User: The target is a phage protein from Tlsvirus, possibly just one domain of it.

Target sequence: MILIRINSTGNEYAVPNSKYSELPVMRVVNGFPQYTSFSRHELMYMVDMGTAEIVGNASVHINISYNEVKEK

Starting minibinder: SNIVEVLAPLIKNILKKDFPDQMAKFDKSDKRRLYRAIKRALRRALPRILRDLKEKNKTKIRFVIPIVVKDDKGERYIHRFDIEVEIKIKRNN

Backbone model:
């Protein structure tokens, strides 16, 4: 994910790197993700137009391991 | 919370994709118990997740979800999913 800041508001958004990502666009407020109506396309377009900036990146990694044990 | 509603479906999809044989052993009630327990664990960790992201721009949480299921012979097995979630934010400054 990349972090995008809208220049006029200072609001920040975590945006998936690919439109095929299962991760949603999230508004980031003081480290708290929140719902947003902005799409990935809209935010990337604003970056192209210079009305928003890429200000960082974010990653989400989930690792799951499994075992089964007969109950004694 | 918004982050729980993001993470829970991601974990569910990984379980379906990476553990299909184990998930096939669970009936609908077992799966509902498993998914509910995952959401509950995420909600319990939420204050730590938010504090870590605010203070450190990163968090790493780990929890184990046990599901007890009886086989055809009445033998009880504990199915344990050890779940680790890592979130990192890196700012350009």
């Amino acid at each position: 994910m990349i972090l995008i800041r809208i220049n006029s508001t200072g609001n920040e958004y975590a945006v998936p790197n690919s439109k095929y990502s299962e991760l949603p666009v999230m508004r980031v407020v003081n480290g708290f993700p929140q719902y947003t109506s902005f799409s990935r396309h809209e935010l990337m377009y604003m970056v192209d137009m210079g009305t928003a900036e890429i200000v960082g990146n974010a990653s989400v990694h989930i690792n799951i391991s499994y075992n089964e044990v007969k109950e004694k | 919370s918004n982050i729980v509603e993001v993470l829970a479906p991601l974990i569910k999809n990984i379980l379906k994709k990476d553990f299909p044989d184990q998930m096939a052993k669970f009936d609908k009630s077992d799966k509902r118990r498993l998914y509910r327990a995952i959401k509950r664990a995420l909600r319990r960790a939420l204050p730590r997740i938010l504090r870590d992201l605010k203070e450190k721009n990163k968090t790493k949480i780990r929890f184990v979800i046990p599901i007890v299921v009886k086989d055809d012979k009445g033998e009880r097995y504990i199915h344990r999913f050890d779940i680790e979630v890592e979130i990192k934010i890196k700012r350009n400054n």

Reply: Every structure and binding outcome discussed here is a computational prediction, not a measurement.

User: What do the binder substitutions N2→P and P9→I do in the first round?

Reply: Together they are expected to help. Both lie in the binder's first helix. N2 touches target Q34 and hydrogen-bonds to its backbone, whereas P2 gives up that bond and nestles against target M26, P33, Q34 and Y35. P9 has no lasting contact, but I9 reaches target E22 and L23. Binder V6 also gains target L23, and binder L10 gains target Y20 and V60.

Proline suits the start of a helix and strains its middle, so the pair plausibly steadies the helix while burying more nonpolar surface. Neither can be credited alone, and both carry forward in the best design so far.

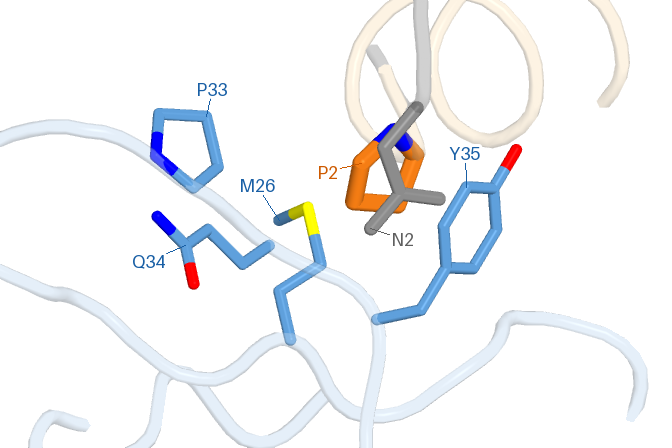
Binder N2→P beside target M26, P33, Q34 and Y35, with the old side chain gray, the new one orange and target residues blue. Here and below, any dashes link polar atoms that lie close in one sampled model; only those that persist from model to model count as bonds in the text.

User: What about F19→L with I78→V?

Reply: Predicted affinity holds steady, so neither is kept. In the loop after the first helix, F19 touches target I64 and Y66, while the smaller L19 reaches only Y66. In the binder's second strand, V78 preserves isoleucine's backbone hydrogen bond with target V69 and its contact with target E71. Slightly smaller nonpolar side chains appear adequate at both sites.

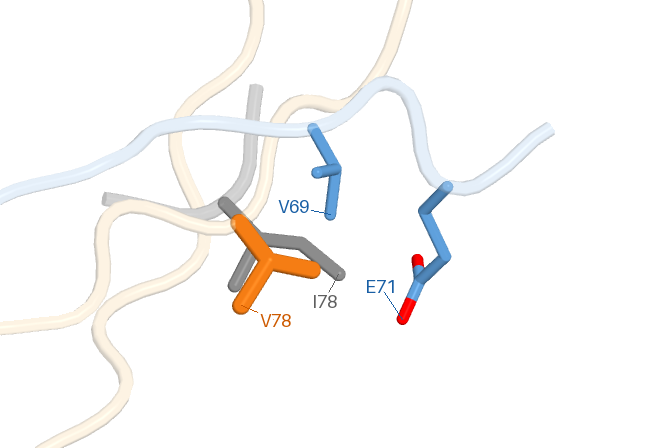
Binder I78→V with target V69 and E71.

User: How does L10→A with D82→T fare?

Reply: This pair is predicted to diminish binding sharply and is discarded. From the first helix, L10 lies against target Y20, L23, V60 and I62, but alanine only grazes target E22, L23 and I62. Binder P2, V6 and I9 each lose a contact too. On the second strand, T82 retains the backbone bond with target S65. The likeliest cause is that removing leucine hollows out a hydrophobic patch and loosens the helix, though the substitutions are not tested separately.

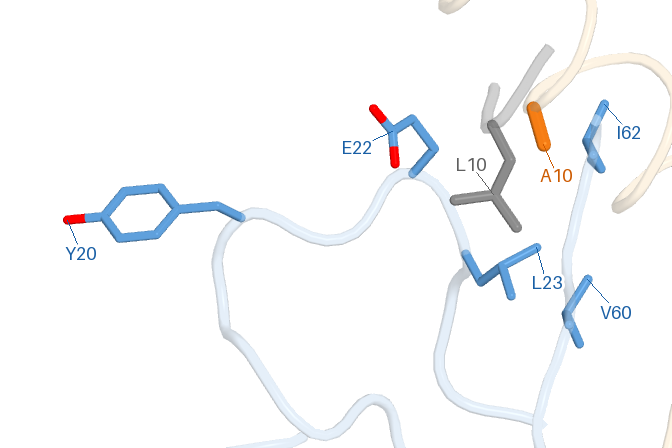
Binder L10→A among target Y20, E22, L23, V60 and I62.

User: And E75→V with E84→L?

Reply: No real change in binding is expected, and the best design so far stands. Both are on the second strand. V75 still touches target K70 but cannot form glutamate's salt bridge, which suggests that this charge pair adds little. Position 84 bonds to target N63 through its backbone, which leucine does equally well.

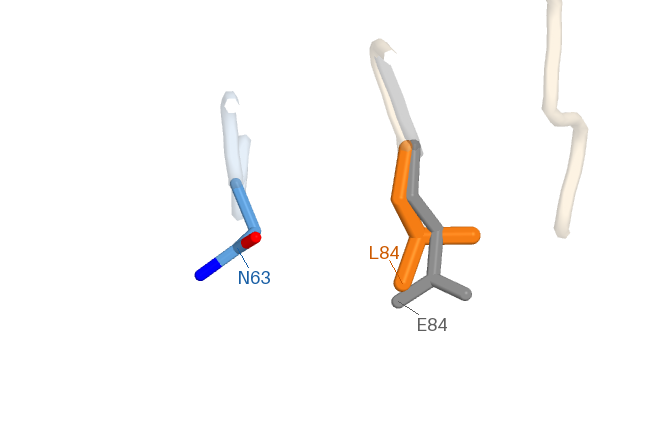
Binder E84→L next to target N63.

User: What happens with K25→R and E75→I?

Reply: Predicted affinity stays about level, and both are set aside. In the second helix, arginine keeps the positive charge and maintains lysine's salt bridge with target E68. Like valine, I75 rests against target K70 without a salt bridge, again with no evident cost.

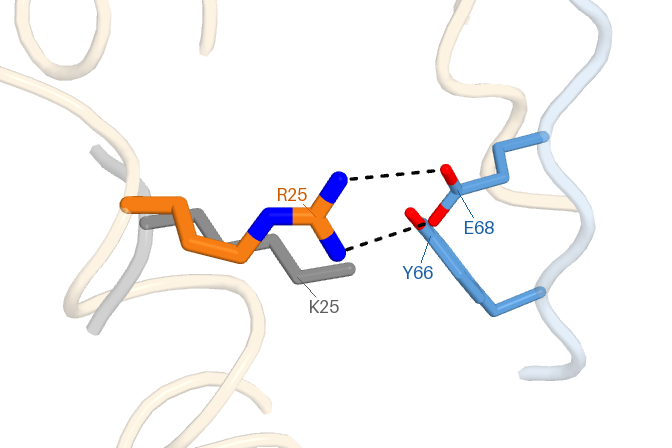
Binder K25→R near target Y66 and E68.

User: What does K90→R do on its own?

Reply: It is expected neither to help nor to hurt, so K90 stays. This second-strand position pairs with target N57 through the backbone, and exchanging one long, positive side chain for another leaves that bond intact.

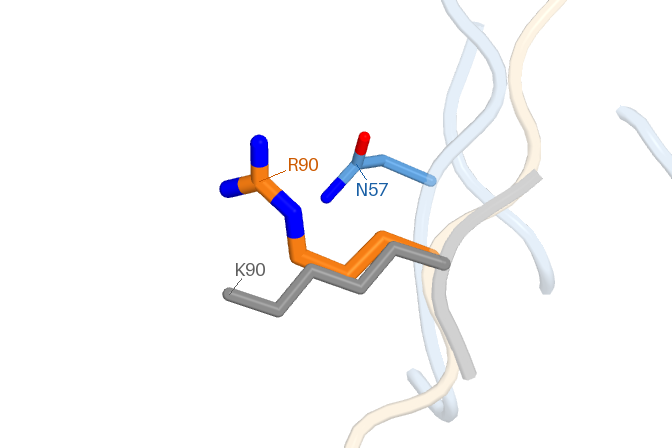
Binder K90→R beside target N57.

User: How about a round with S1→I and I14→F?

Reply: Predicted affinity falls, and neither goes forward. At the binder's tip, S1 only brushes target P33 and Y35, while I1 makes firmer contact with Y35. In the first helix, F14 touches target I62 and I64 just as isoleucine does. However, binder L10, I11 and V85 all lose target I62, although binder L7 gains target V60. The bulky ring may crowd its neighbors away from I62, but an effect of I1 cannot be excluded.

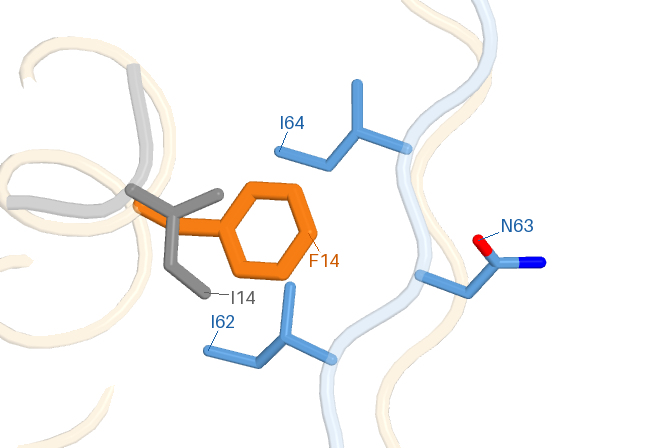
Binder I14→F with target I62, N63 and I64.

User: What comes of Y77→F?

Reply: Binding is predicted to be much the same, so tyrosine remains. Either ring on the second strand lies against target K70, suggesting that the hydroxyl contributes little.

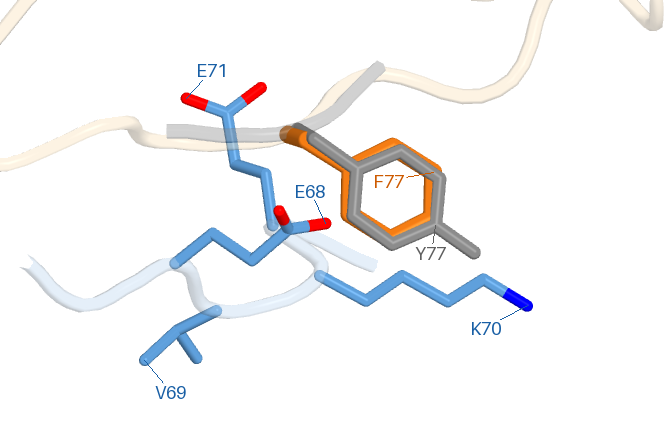
Binder Y77→F alongside target E68, V69, K70 and E71.

User: And F19→A?

Reply: Predicted affinity hardly moves, and F19 is retained. Alanine gives up the loop's contacts with target I64 and Y66, and binder F81 loses target I64 as well. The contacts do not explain why this costs so little, but as with leucine earlier, the ring appears dispensable.

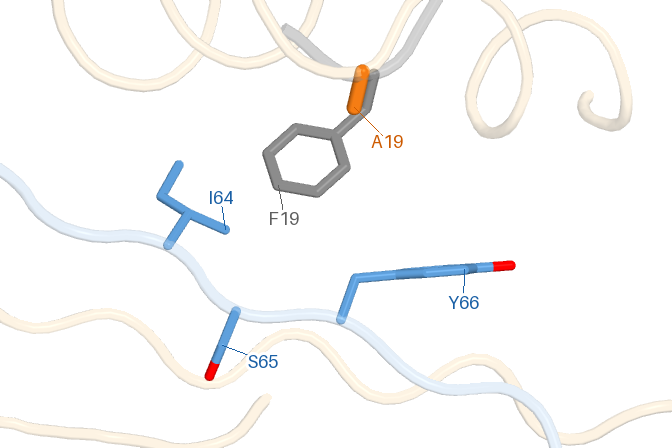
Binder F19→A near target I64, S65 and Y66.

User: What is the effect of F81→W?

Reply: It makes little difference to predicted binding and is not adopted. On the second strand, tryptophan covers the same target residues as phenylalanine, I64 and Y66. Binder Y77 picks up target V69, and binder R80 adds contact with target N67. There seems to be room for a larger ring, but no reward for it.

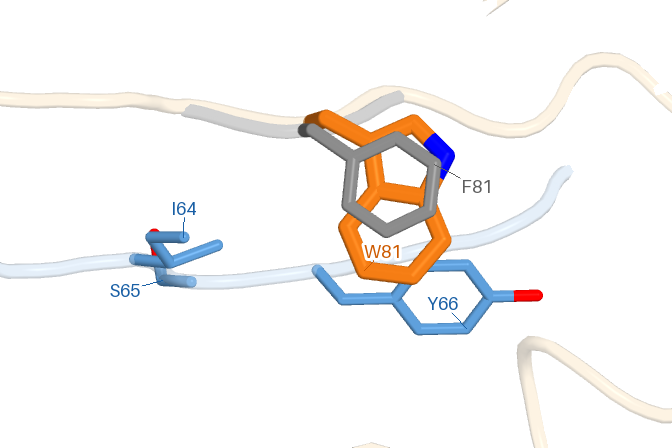
Binder F81→W against target I64, S65 and Y66.

User: What about P2→N together with I9→K?

Reply: They are expected to hurt, so P2 and I9 stay. Asparagine loses target M26 and merely skims target P33, Q34 and Y35. Lysine has no lasting contact where isoleucine meets target E22 and L23, even though its charge could complement E22. The contacts that binder V6 and L10 gained in the first round also vanish. This supports a preference for nonpolar side chains along this helix face, without separating the two positions.

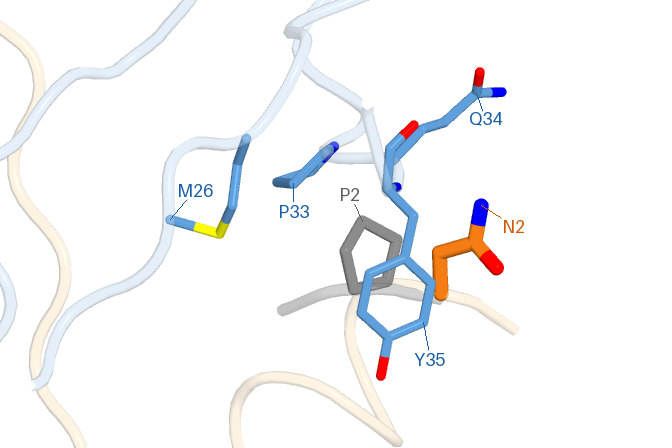
Binder P2→N with target M26, P33, Q34 and Y35.

User: How do R80→D and F81→I turn out?

Reply: The predicted effect is negligible, and the best design so far is unchanged. Despite the reversed charge, D80 keeps the backbone bond with target N67. I81 holds target Y66 but loses I64, while binder L15 and M23 gain target Y66 and binder Y77 gains target V69. Those neighbors may compensate for the missing ring.

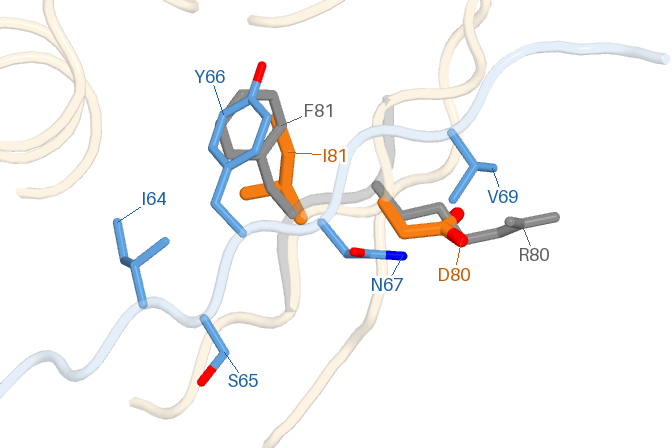
Binder R80→D and F81→I along target I64, S65, Y66, N67 and V69.

User: And P2→A with K54→T?

Reply: This pair is predicted to diminish binding, and both are dropped. A2 keeps target M26 and Y35 but loses P33 and Q34. In the third helix, K54 lies against target F32, whereas the shorter threonine only comes near target N30 and G31. Both substitutions uncover the same stretch of the target, so either could be responsible.

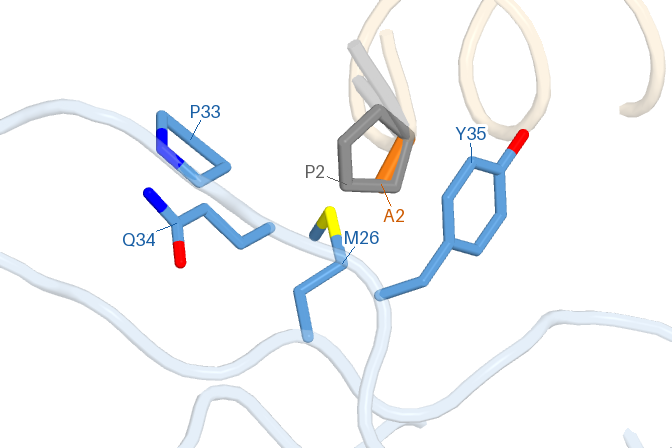
Binder P2→A near target M26, P33, Q34 and Y35.

User: What does I14→T do?

Reply: Predicted affinity rises, and T14 joins the best design so far. Threonine is branched like isoleucine but smaller and more polar, and it still touches target I62 and I64. Binder F19 gains target S65, while binder L10 loses target Y20 and I62. These contacts do not readily explain the gain. A tight site that prefers less bulk is one possibility, consistent with the decline in the round containing F14.

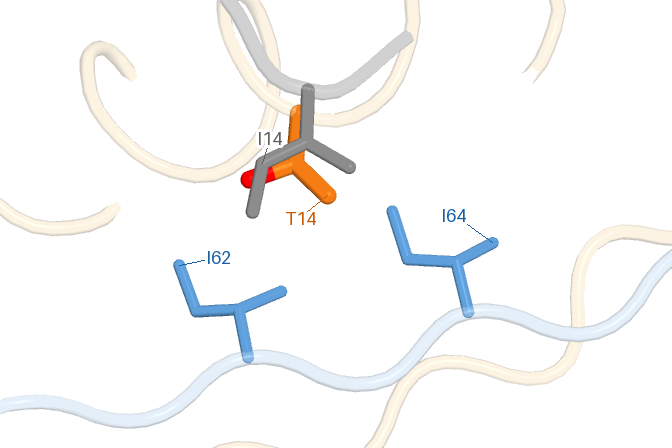
Binder I14→T against target I62 and I64.

User: What about K12→R and T59→S?

Reply: The combination is expected to hurt and is left out. Neither position 12 in the first helix nor position 59 in the first strand has a lasting target contact, before or after. Elsewhere, binder L10 regains target Y20, and binder I87 loses target V60. The cause is unclear, though it could be an indirect shift in the binder's fold.

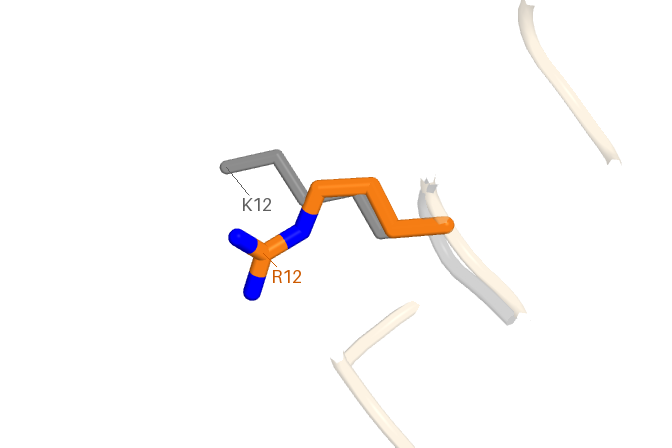
Binder K12→R, with no target residue near enough to be drawn.

User: How does L15→M with E84→N compare?

Reply: Predicted binding is essentially unaltered, so neither is taken up. In the first helix, methionine supplies a similar nonpolar contact with target I64. N84 keeps the backbone bond with target N63, as glutamate and leucine do, and binder D82 adds contact with target S65.

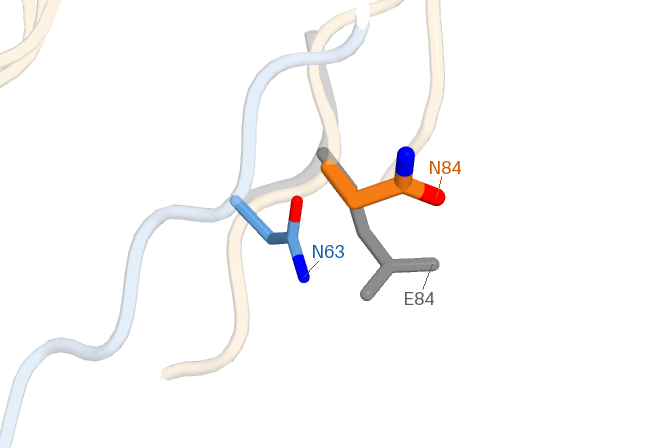
Binder E84→N beside target N63.

User: What does Y77→F do with T14 in place?

Reply: It leaves predicted affinity about where it is, and Y77 stays. Both rings now touch target V69 and K70, so the hydroxyl again seems unnecessary.

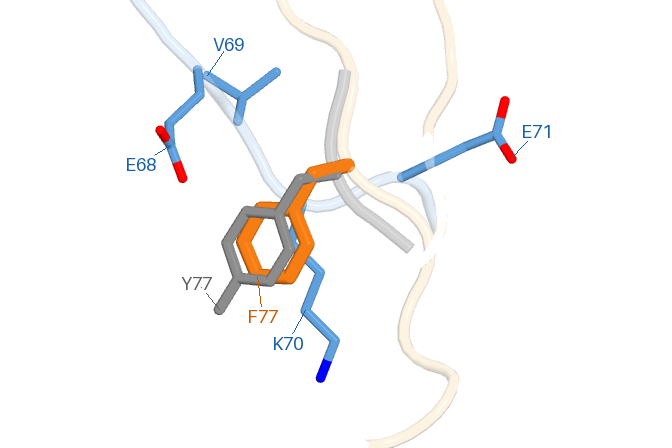
Binder Y77→F with target E68, V69, K70 and E71.

User: And E5→D?

Reply: No appreciable shift in binding is predicted, so E5 remains. In the first helix, glutamate only grazes target Y35, while the shorter aspartate hydrogen-bonds to it. That bond may do little more than replace one with water.

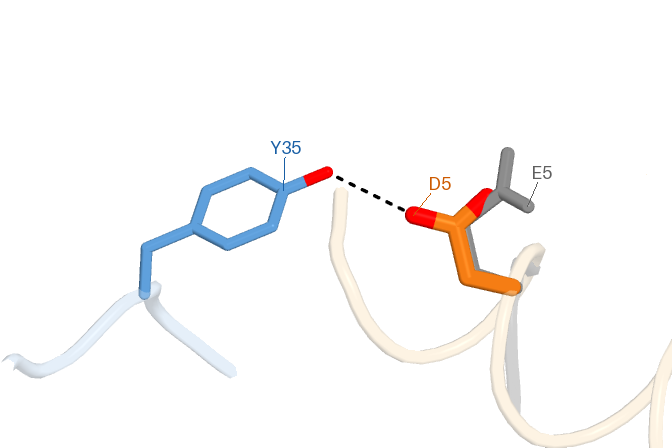
Binder E5→D next to target Y35.

User: What if E5→D and Y77→F are combined?

Reply: Predicted affinity is again about the same, and neither is kept. D5 forms its hydrogen bond with target Y35, while F77 holds target K70 but loses V69. They appear as neutral together as apart.

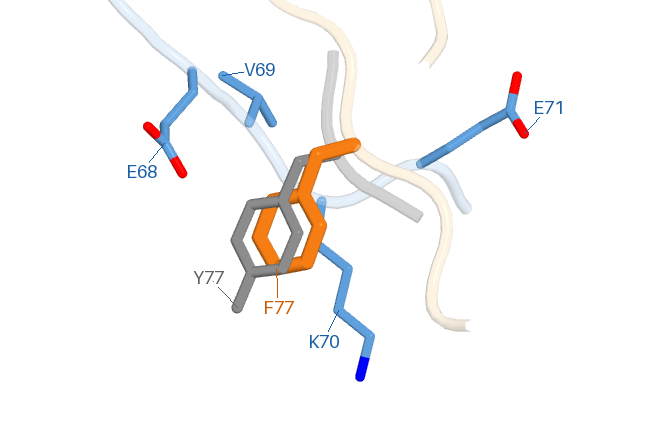
Binder Y77→F beside target E68, V69, K70 and E71.

User: Which design is best overall?

Reply: The one carrying N2→P, P9→I and I14→T. It is predicted to bind far better than the starting design, with a confidently modelled interface.

Final sequence: SPIVEVLAILIKNTLKKDFPDQMAKFDKSDKRRLYRAIKRALRRALPRILRDLKEKNKTKIRFVIPIVVKDDKGERYIHRFDIEVEIKIKRNN

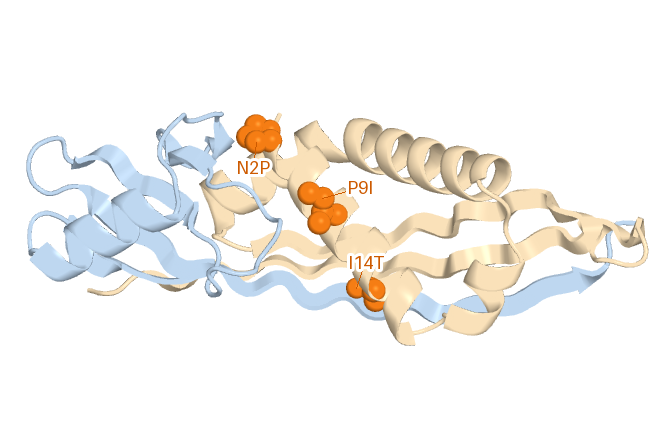
The whole final complex, with the target pale blue, the binder pale orange and side chains that differ from the start as orange spheres.

User: What does this target want from a binder?

Reply: The predictions favor a long paired strand alongside a closely fitting helix. The even-numbered binder positions from 76 to 92 form backbone hydrogen bonds with the target between E71 and V55, and the side chains tried at 78, 80, 84 and 90 matter little. Nonpolar F81, I83, V85 and I87 cover target Y66, I64, I62 and V60, with isoleucine or tryptophan also tolerated at 81.

On the first helix, the predictions favor proline at 2 against target M26 and P33 through Y35, isoleucine at 9 against target E22 and L23, and leucine at 10 against target L23 and V60. That evidence comes from paired substitutions, whereas the preference for threonine at 14, beside target I62 and I64, is isolated. Binder L50 and K54 cover target F32.

Changes to avoid, each seen only in a pair, are alanine at 10 above all, bulk at 14, asparagine or alanine at 2, lysine at 9 and threonine at 54. Even conservative changes outside the interface, such as K12→R with T59→S, can lower predicted affinity. The ring at binder 19, the salt bridge with target K70 and an added hydrogen bond to target Y35 are expected to offer little.